The target is a CBS domain-containing protein from Eubacteriales, and the chain shown may be one domain of it. CBS domains are small modules that commonly occur in pairs and often bind adenosine-containing ligands.

Target sequence: MKLKEIMTPSVVRIHPEETVDVAARMLTHYNIGALPVCDDQGRLVGMITDRDVVIRCVASGHLPEKTHVRDIMTGRVVCGSPEMDTGVAAHLMGREQVRRLPVVEQGRLCGMVSVGDLACIDETNYDAAEALGGICTNLLEK

Starting binder, a minibinder of 69 residues: SASWWERLFERAAGRDPEEVLAILQRFAARGDDDDDDDDDDDDDELEELIDELARAILRELVAMLREEG

Here is the predicted structure of the unmutated complex.
């Protein structure tokens, strides 16, 4: 199975020149731990996490409304591709300790895959995976 | 008087802001990607504490930003 078949193609993202207070509001509003950081051309240039905001901005004594996302974001981003196999992606996410994997084609962000998306896929029992969606949702919350 | 981040940490964690800061700084000092599960049991407990703190602090930060308008 390929990531393009299961990924979320409409991905919430933030610009590297945006301020950290905007990033904090988005992370909280969407209840997510990480935002992809994309330039005006849709190219993925980093990820900003709840940990980045707390440690690199707040604990460092910086004002969120005067600090730019690019100054505190994680610049080295583990990515998948649309043609990547879901099993390969699951192994990669486990090895790199990431819960959300951006899907990138030619440098441009085209989707996102979560640990829960991969955990809910069962080739032999796909309809039952939807019935068990609560279990997969609990894994995502962890 | 207490600065805004001291009030933030006290509201978010319900504990001494300097203790909260020390926990965050300890984590930042260890903050390379090579932390693994087998090196130190204290690292696993610190990771869990940081997750709880980060979410609590982030939510309180957003609440405080709304109070200022």
């Amino acid at each position: 199975m390929k990531l393009k078949e299961i990924m979320t193609p409409s991905v919430v993202r933030i610009h590297p020149e945006e301020t950290v207070d905007v990033a904090a509001r988005m992370l909280t509003h969407y209840n997510i731990g990480a935002l992809p950081v994309c330039d005006d051309q849709g190219r993925l240039v980093g990820m900003i996490t709840d940990r980045d905001v707390v440690i690199r901005c707040v604990a460092s004594g910086h004002l969120p409304e005067k600090t730019h996302v690019r100054d505190i974001m994680t610049g080295r981003v583990v990515c998948g591709s649309p043609e990547m196999d879901t099993g390969v992606a699951a192994h990669l996410m486990g090895r790199e300790q990431v819960r959300r994997l951006p899907v990138v084609e030619q440098g441009r962000l085209c989707g996102m895959v979560s640990v829960g998306d991969l955990a809910c896929i069962d080739e032999t029992n796909y309809d039952a995976a939807e019935a068990l969606g609560g279990i997969c949702t609990n894994l995502l919350e962890k | 008087s207490a600065s805004w981040w001291e009030r933030l940490f006290e509201r978010a964690a319900g504990r001494d802001p300097e203790e909260v800061l020390a926990i965050l700084q300890r984590f930042a000092a260890r903050g390379d990607d090579d932390d693994d599960d087998d090196d130190d049991d204290d690292d696993d407990e610190l990771e869990e504490l940081i997750d709880e703190l980060a979410r609590a602090i982030l939510r309180e930060l957003v609440a405080m930003l709304r109070e200022e308008g």

All structures and binding effects described here are computed, not measured. Whether any of these designs binds in reality is unknown.

The site on the target is formed mainly by two helical stretches. One contributes Asp21, Ala24, Arg25, Leu27 and Thr28; the other runs from Asp50 to Ser60 and contributes Asp50, Arg51, Val53, Val54, Ile55, Val58, Ala59 and Ser60. Loop residues Gly61 to Glu65, together with Arg99, complete the surface. It is largely nonpolar, with charged residues among and around the greasy ones.

The binder is a three-helix protein. In the starting model, Trp4, Leu8 and Phe9 of helix 1 lie against target Val58 and its neighbours, while Leu21, Leu24 and Phe27 of helix 2 cover target Val54, Ile55, Ala59 and Arg51. Helix 3 makes the longest run of contacts. Its Leu58 sits among target Ala24, Leu27, Asp50 and Val53, its Leu61 rests on target Pro64, and its Glu47 and Asp51 both form salt bridges with target Arg51.

### G31E

The first variant replaces Gly31, in the loop between helices 2 and 3, with glutamate. Predicted binding is unchanged, and the best design so far remains the starting one. Neither Gly31 nor Glu31 has a lasting contact with the target. Elsewhere, binder Arg66 no longer lies close to target Arg25, a pairing of like charges that should be unfavourable, yet its loss brings no visible benefit. The likely reason for the flat result is that position 31 lies away from the interface.

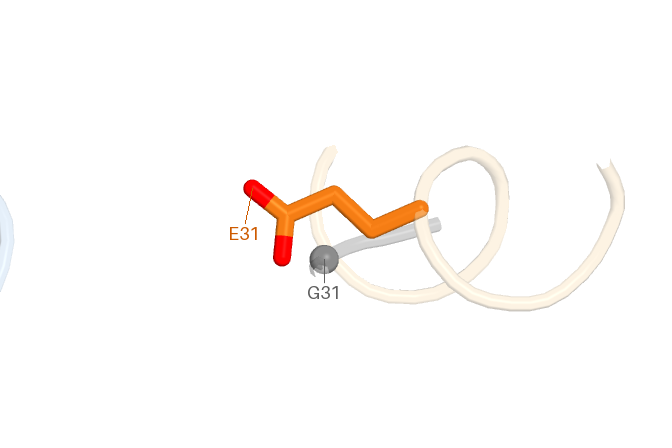
Close-up of G31E, with the old residue in gray and the new one in orange; target residues would be blue, but none is close enough to be drawn. Throughout, dashed lines are the polar contacts of just the one model drawn; the text follows the consensus of the predictions, so the two can differ.

### G69Q

This variant exchanges Gly69, the last residue of the binder, for glutamine. It is predicted to strengthen binding and becomes the best design so far. The new side chain itself has no lasting contact with the target, and neither had the glycine. The one recorded gain lies further back in helix 3, where binder Val62 now also rests against target Thr28. How a change at the chain end would produce that contact is not evident, so the contacts leave the improvement largely unexplained.

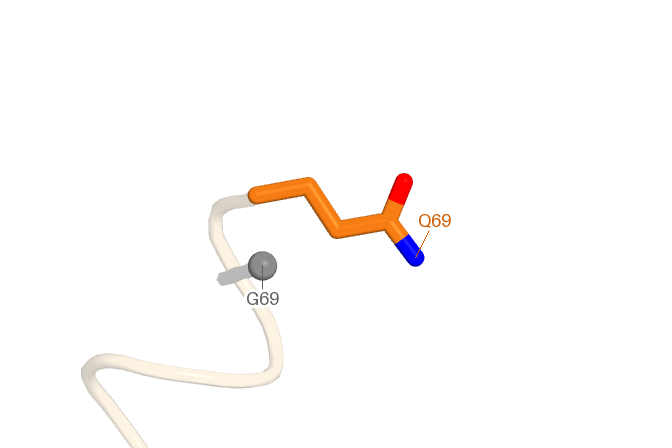
Close-up of G69Q at the end of the binder chain, with no target residue close enough to be drawn.

### D44Q

Here Asp44, near the start of helix 3, becomes glutamine, which removes a negative charge but keeps a polar side chain. The variant ranks level with the best design so far, which stays in place. Asp44 has no lasting contact with the target, and Gln44 only grazes target Asn138, outside the main site. So slight a contact probably adds too little to register.

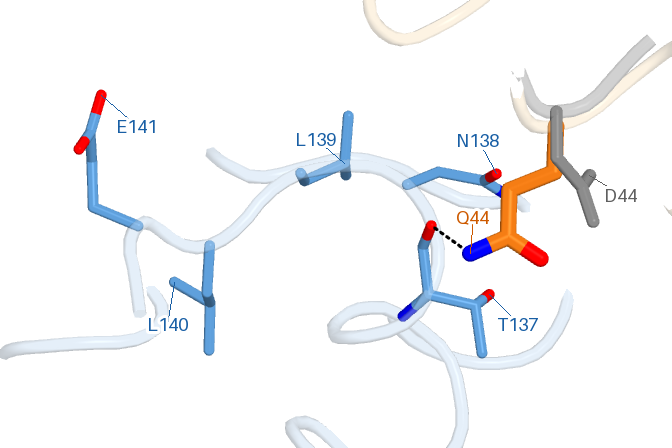
Close-up of D44Q, with target residues Thr137, Asn138, Leu139, Leu140 and Glu141.

### D40N

The substitution D40N lies in the acidic loop that leads into helix 3 and trades a charged side chain for a neutral one of similar size. Predicted binding does not change, and the substitution is not carried forward. Neither aspartate nor asparagine holds a lasting contact with the target from this position. The loop appears to be too far from the site for the lost charge to matter.

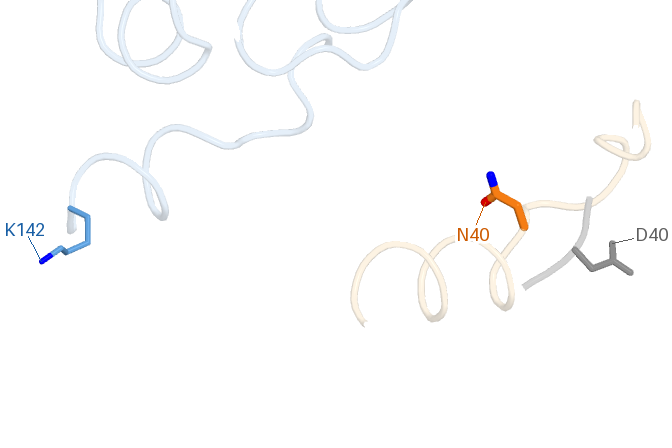
Close-up of D40N, with target residue Lys142.

### D51L

In this variant Asp51 of helix 3 gives way to leucine. The modelled interface deteriorates, and the best design so far keeps its aspartate. Asp51 forms a salt bridge with target Arg51, whereas Leu51 makes only a marginal contact with the same arginine. Leucine is nonpolar and cannot answer the positive charge, which plausibly accounts for the loss. Binder Glu47 also pairs with target Arg51, but its presence does not prevent the decline.

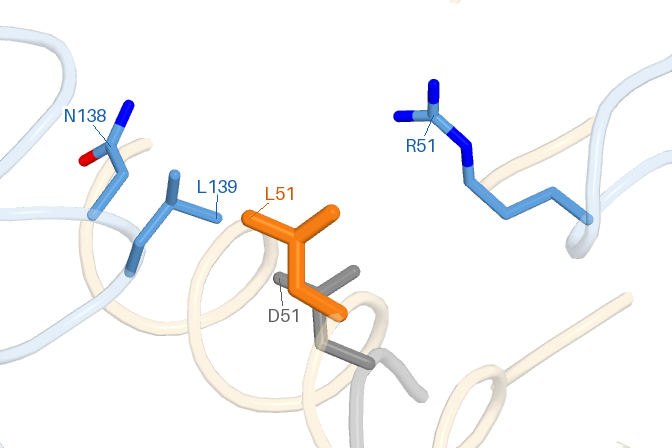
Close-up of D51L, with target residues Arg51, Asn138 and Leu139.

### L61I

Leu61, further along helix 3, is replaced by isoleucine, a side chain of the same size and polarity but branched closer to the backbone. The variant is predicted to weaken binding by a large margin, and Leu61 is retained. The leucine rests on target Pro64; the isoleucine loses that contact and lies against target Val58 instead. Since greasiness is unchanged, the difference in shape is the likeliest cause, although one exchanged contact seems a small basis for so large a drop.

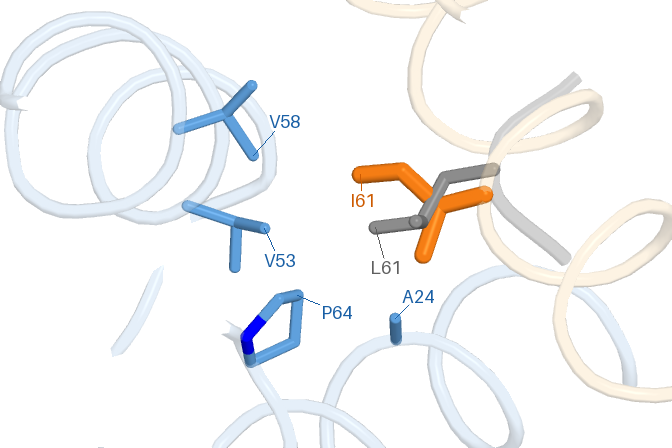
Close-up of L61I, with target residues Ala24, Val53, Val58 and Pro64.

### D40G

Position 40 is revisited with glycine, which removes the side chain altogether. Predicted binding is again unchanged, and Asp40 stays in the best design so far. As with asparagine, there is no lasting contact with the target before or after the substitution. Together the two variants suggest that neither the charge nor the side chain at this loop position contributes noticeably to the predicted interface.

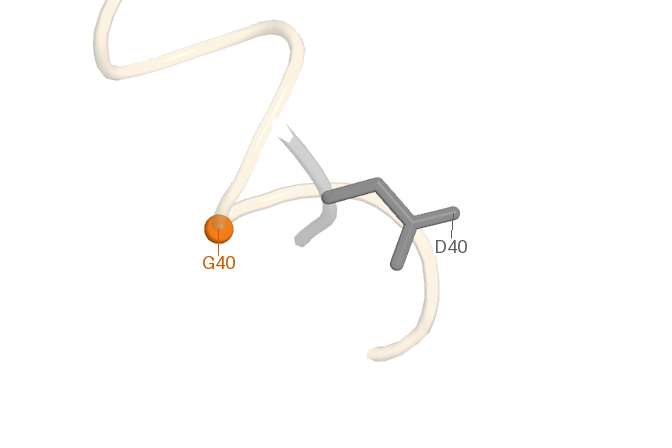
Close-up of D40G, with the old binder laid onto the new pose and no target residue close enough to be drawn.

### L61M

A second variant at position 61 introduces methionine, which is also nonpolar but longer and unbranched. It ranks worse than the best design so far, so leucine remains. Unlike isoleucine, Met61 keeps the contact with target Pro64. What disappears is a contact one turn further along helix 3, between binder Leu65 and target Asp21. Touching Pro64 is therefore not sufficient by itself; the shape of leucine seems to suit this place better than either alternative.

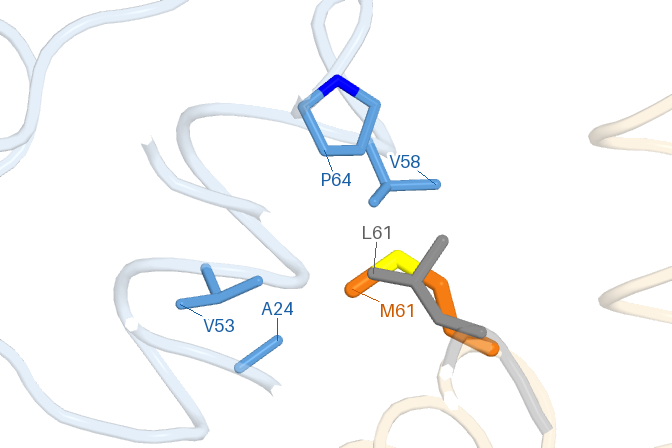
Close-up of L61M, with target residues Ala24, Val53, Val58 and Pro64.

### L21E

The substitution L21E puts a negatively charged side chain into helix 2 in place of a nonpolar one. It is predicted to impair binding and is not adopted. Leu21 packs against target Ala59, while Glu21 has only a faint contact with it. Ala59 offers a small nonpolar surface and no charge to pair with, so a glutamate here probably gives up a greasy contact without gaining anything in return.

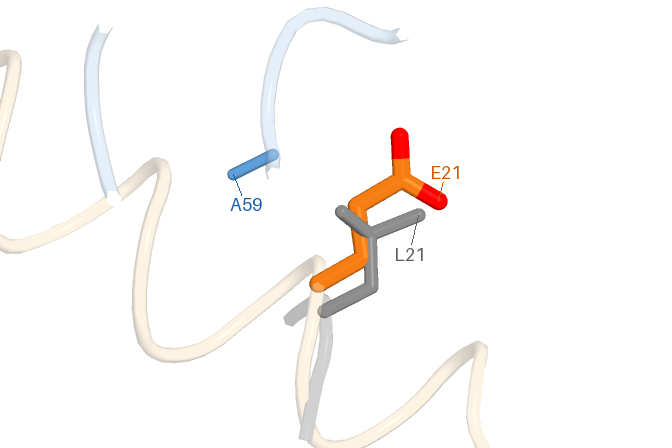
Close-up of L21E, with target residue Ala59.

### W5Q

Trp5 in helix 1 is replaced by glutamine, a smaller and polar side chain. Predicted binding is improved, and the variant, which also carries Gln69, becomes the best design so far. The tryptophan makes only slight contact with target Val58 despite its size. The Gln5 side chain forms a hydrogen bond to the backbone of that same residue. A polar group that satisfies the target's backbone is a plausible reason for the gain, given how little the large aromatic ring was contributing.

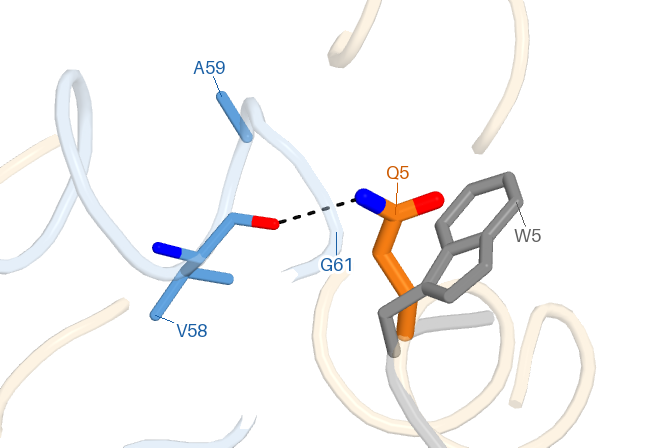
Close-up of W5Q, with target residues Val58, Ala59 and Gly61.

### Q25V

In helix 2, Gln25 becomes valine, a change from polar to nonpolar. The outcome is about level with the best design so far, which keeps its glutamine. Gln25 brushes target Ala59, and Val25 has no lasting contact at all. The original contact was so slight that its loss probably costs little, and the added greasiness finds no partner on the target.

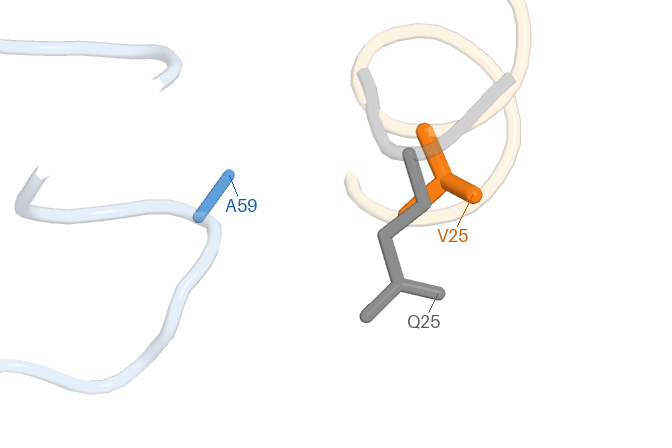
Close-up of Q25V, with target residue Ala59.

### W4F

Trp4, near the start of helix 1, is exchanged for phenylalanine, which is aromatic but smaller. Predicted binding is unchanged, and the tryptophan stays. This is surprising from the contacts alone: Trp4 packs against target Val58, Leu63 and Pro64, and Phe4 keeps none of these as a lasting contact. The model thus implies that the tryptophan's contacts add less than their number suggests, but it does not show what compensates for them.

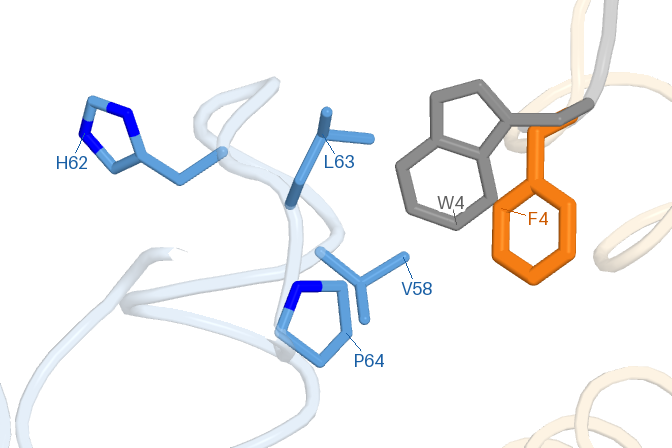
Close-up of W4F, with target residues Val58, His62, Leu63 and Pro64.

### L58Q

This variant places glutamine at position 58, where helix 3 meets the middle of the site. The modelled interface deteriorates, and Leu58 is kept. The leucine packs among target Ala24, Leu27, Asp50 and Val53. Gln58 still lies against Asp50 and gains hydrogen bonds to Thr28 and to the backbone of Ala24, but it loses the packing on Leu27 and Val53. Binder Leu24 also picks up target Ile55. The new polar contacts apparently do not repay the nonpolar ones lost in this greasy pocket.

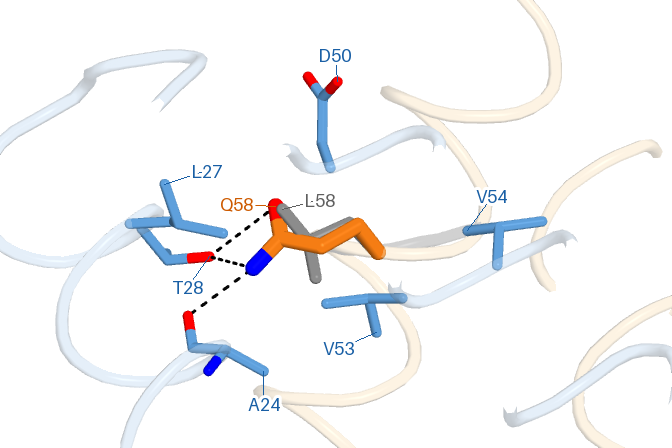
Close-up of L58Q, with target residues Ala24, Leu27, Thr28, Asp50, Val53 and Val54.

### L24I

Leu24 of helix 2 is replaced by isoleucine, again a change of shape without a change of polarity. The variant and the best design so far rank about equally, and the leucine remains. Leu24 packs on target Val54 and Ala59; Ile24 keeps Ala59 and trades Val54 for the neighbouring Ile55. One nonpolar partner replaces another, which fits the absence of any clear effect.

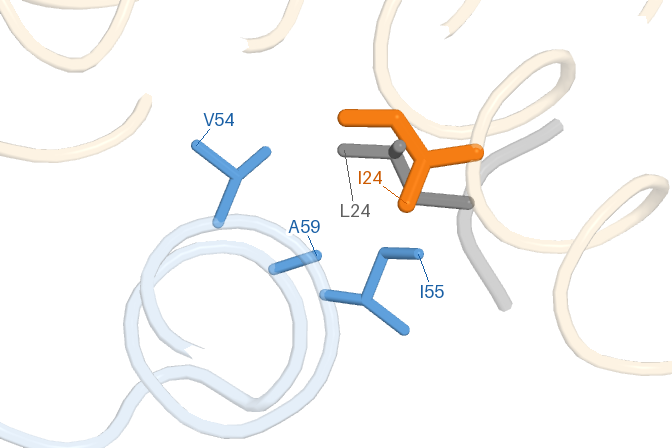
Close-up of L24I, with target residues Val54, Ile55 and Ala59.

### A54V

Ala54 in helix 3 becomes valine, a somewhat larger nonpolar side chain. The variant ranks better and is carried forward as the best design so far, together with Gln5 and Gln69. The alanine packs on target Arg51 and Val54; binder Val54 keeps both and adds target Asp50. There are losses nearby, since binder Ile50 no longer packs on target Arg51 and binder Leu58 no longer packs on Asp50. On balance, the extra nonpolar bulk probably fills the space at this position better.

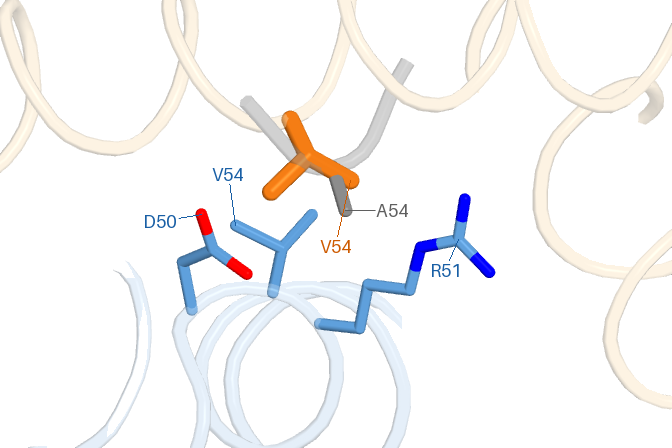
Close-up of A54V, with target residues Asp50, Arg51 and Val54.

### L58F

Position 58 is tested again, now with phenylalanine, which stays nonpolar but is larger and aromatic. It is predicted to weaken binding, and Leu58 is retained. Phe58 actually touches more of the target, keeping Ala24, Leu27 and Val53 and adding Asp50 and Val54. Around it, however, binder Val54 loses Asp50, binder Val62 loses Arg25, binder Leu24 shifts from Val54 to Ile55, and binder Arg55 comes close to target Arg99, a pairing of like charges. The larger ring probably disturbs its neighbours more than its own contacts repay.

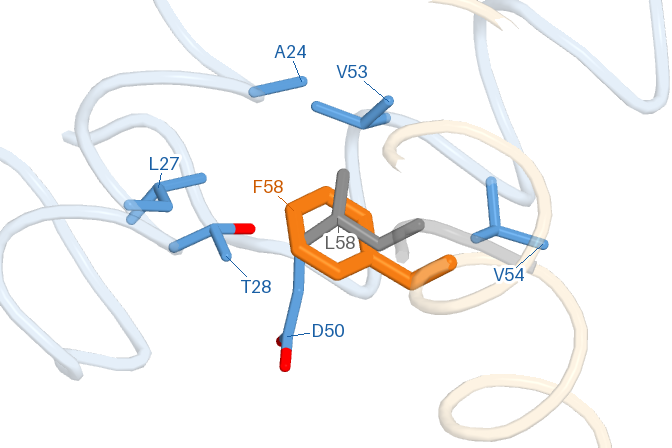
Close-up of L58F, with target residues Ala24, Leu27, Thr28, Asp50, Val53 and Val54.

### W4P

Trp4 is now replaced by proline, which is nonpolar but has a rigid ring tied to the backbone. The variant ranks worse, and the tryptophan stays in place. Pro4 has no lasting contact with target Val58, Leu63 or Pro64. Phe4 lost the same contacts without a penalty, so their absence alone cannot explain this result. Proline's poor fit within many helices is a possible cause, though the contacts do not settle it.

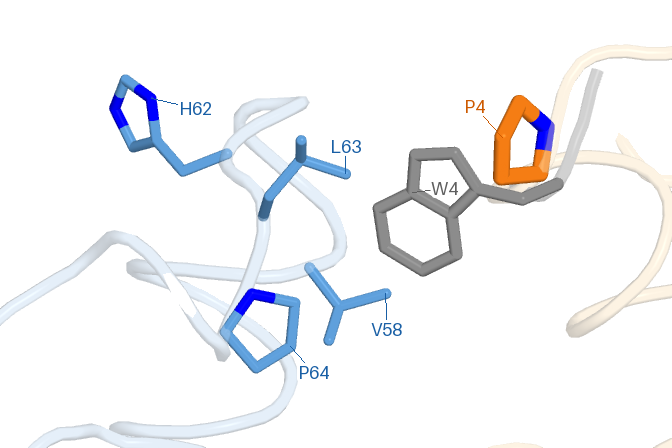
Close-up of W4P, with target residues Val58, His62, Leu63 and Pro64.

### The final design and what the target wants

The overall best is the variant that combines G69Q, W5Q and A54V. It is predicted to bind far better than the starting design, and its interface is modelled with confidence.

Final binder: SASWQERLFERAAGRDPEEVLAILQRFAARGDDDDDDDDDDDDDELEELIDELVRAILRELVAMLREEQ

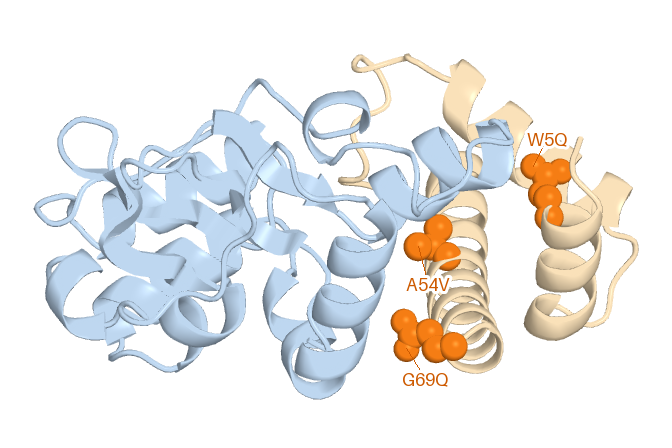
The whole final complex, with the target in pale blue, the binder in pale orange and the side chains that differ from the start as orange spheres.

The predictions favor a binder that lays nonpolar side chains along the target's two helical stretches and meets its charges only where they can be paired. Helix 3 carries most of this. Position 58 calls for leucine among target Ala24, Leu27 and Val53, since a polar side chain and a larger aromatic one both rank worse. Position 61, beside target Pro64, also favors leucine, and even close nonpolar relatives are penalised. At position 54, valine is preferred to alanine against target Asp50, Arg51 and Val54.

Target Arg51 favors an acidic partner. Replacing binder Asp51 with leucine is costly in the model, and Glu47 offers a second salt bridge, though no variant tests it.

In helix 2, position 21 should stay nonpolar against target Ala59, and a negative charge there is best avoided. Position 24 accepts leucine or isoleucine. In helix 1, a glutamine at position 5 that bonds to the target's backbone near Val58 is preferred to a barely used tryptophan. Position 4 tolerates tryptophan or phenylalanine but not proline.

Positions 31, 40 and 44 lie away from the main site, and the substitutions tried there bring no predicted gain. Gln69 is the exception among residues without direct contacts: it is favored, but for reasons the model leaves open, so it is weaker ground for a general rule.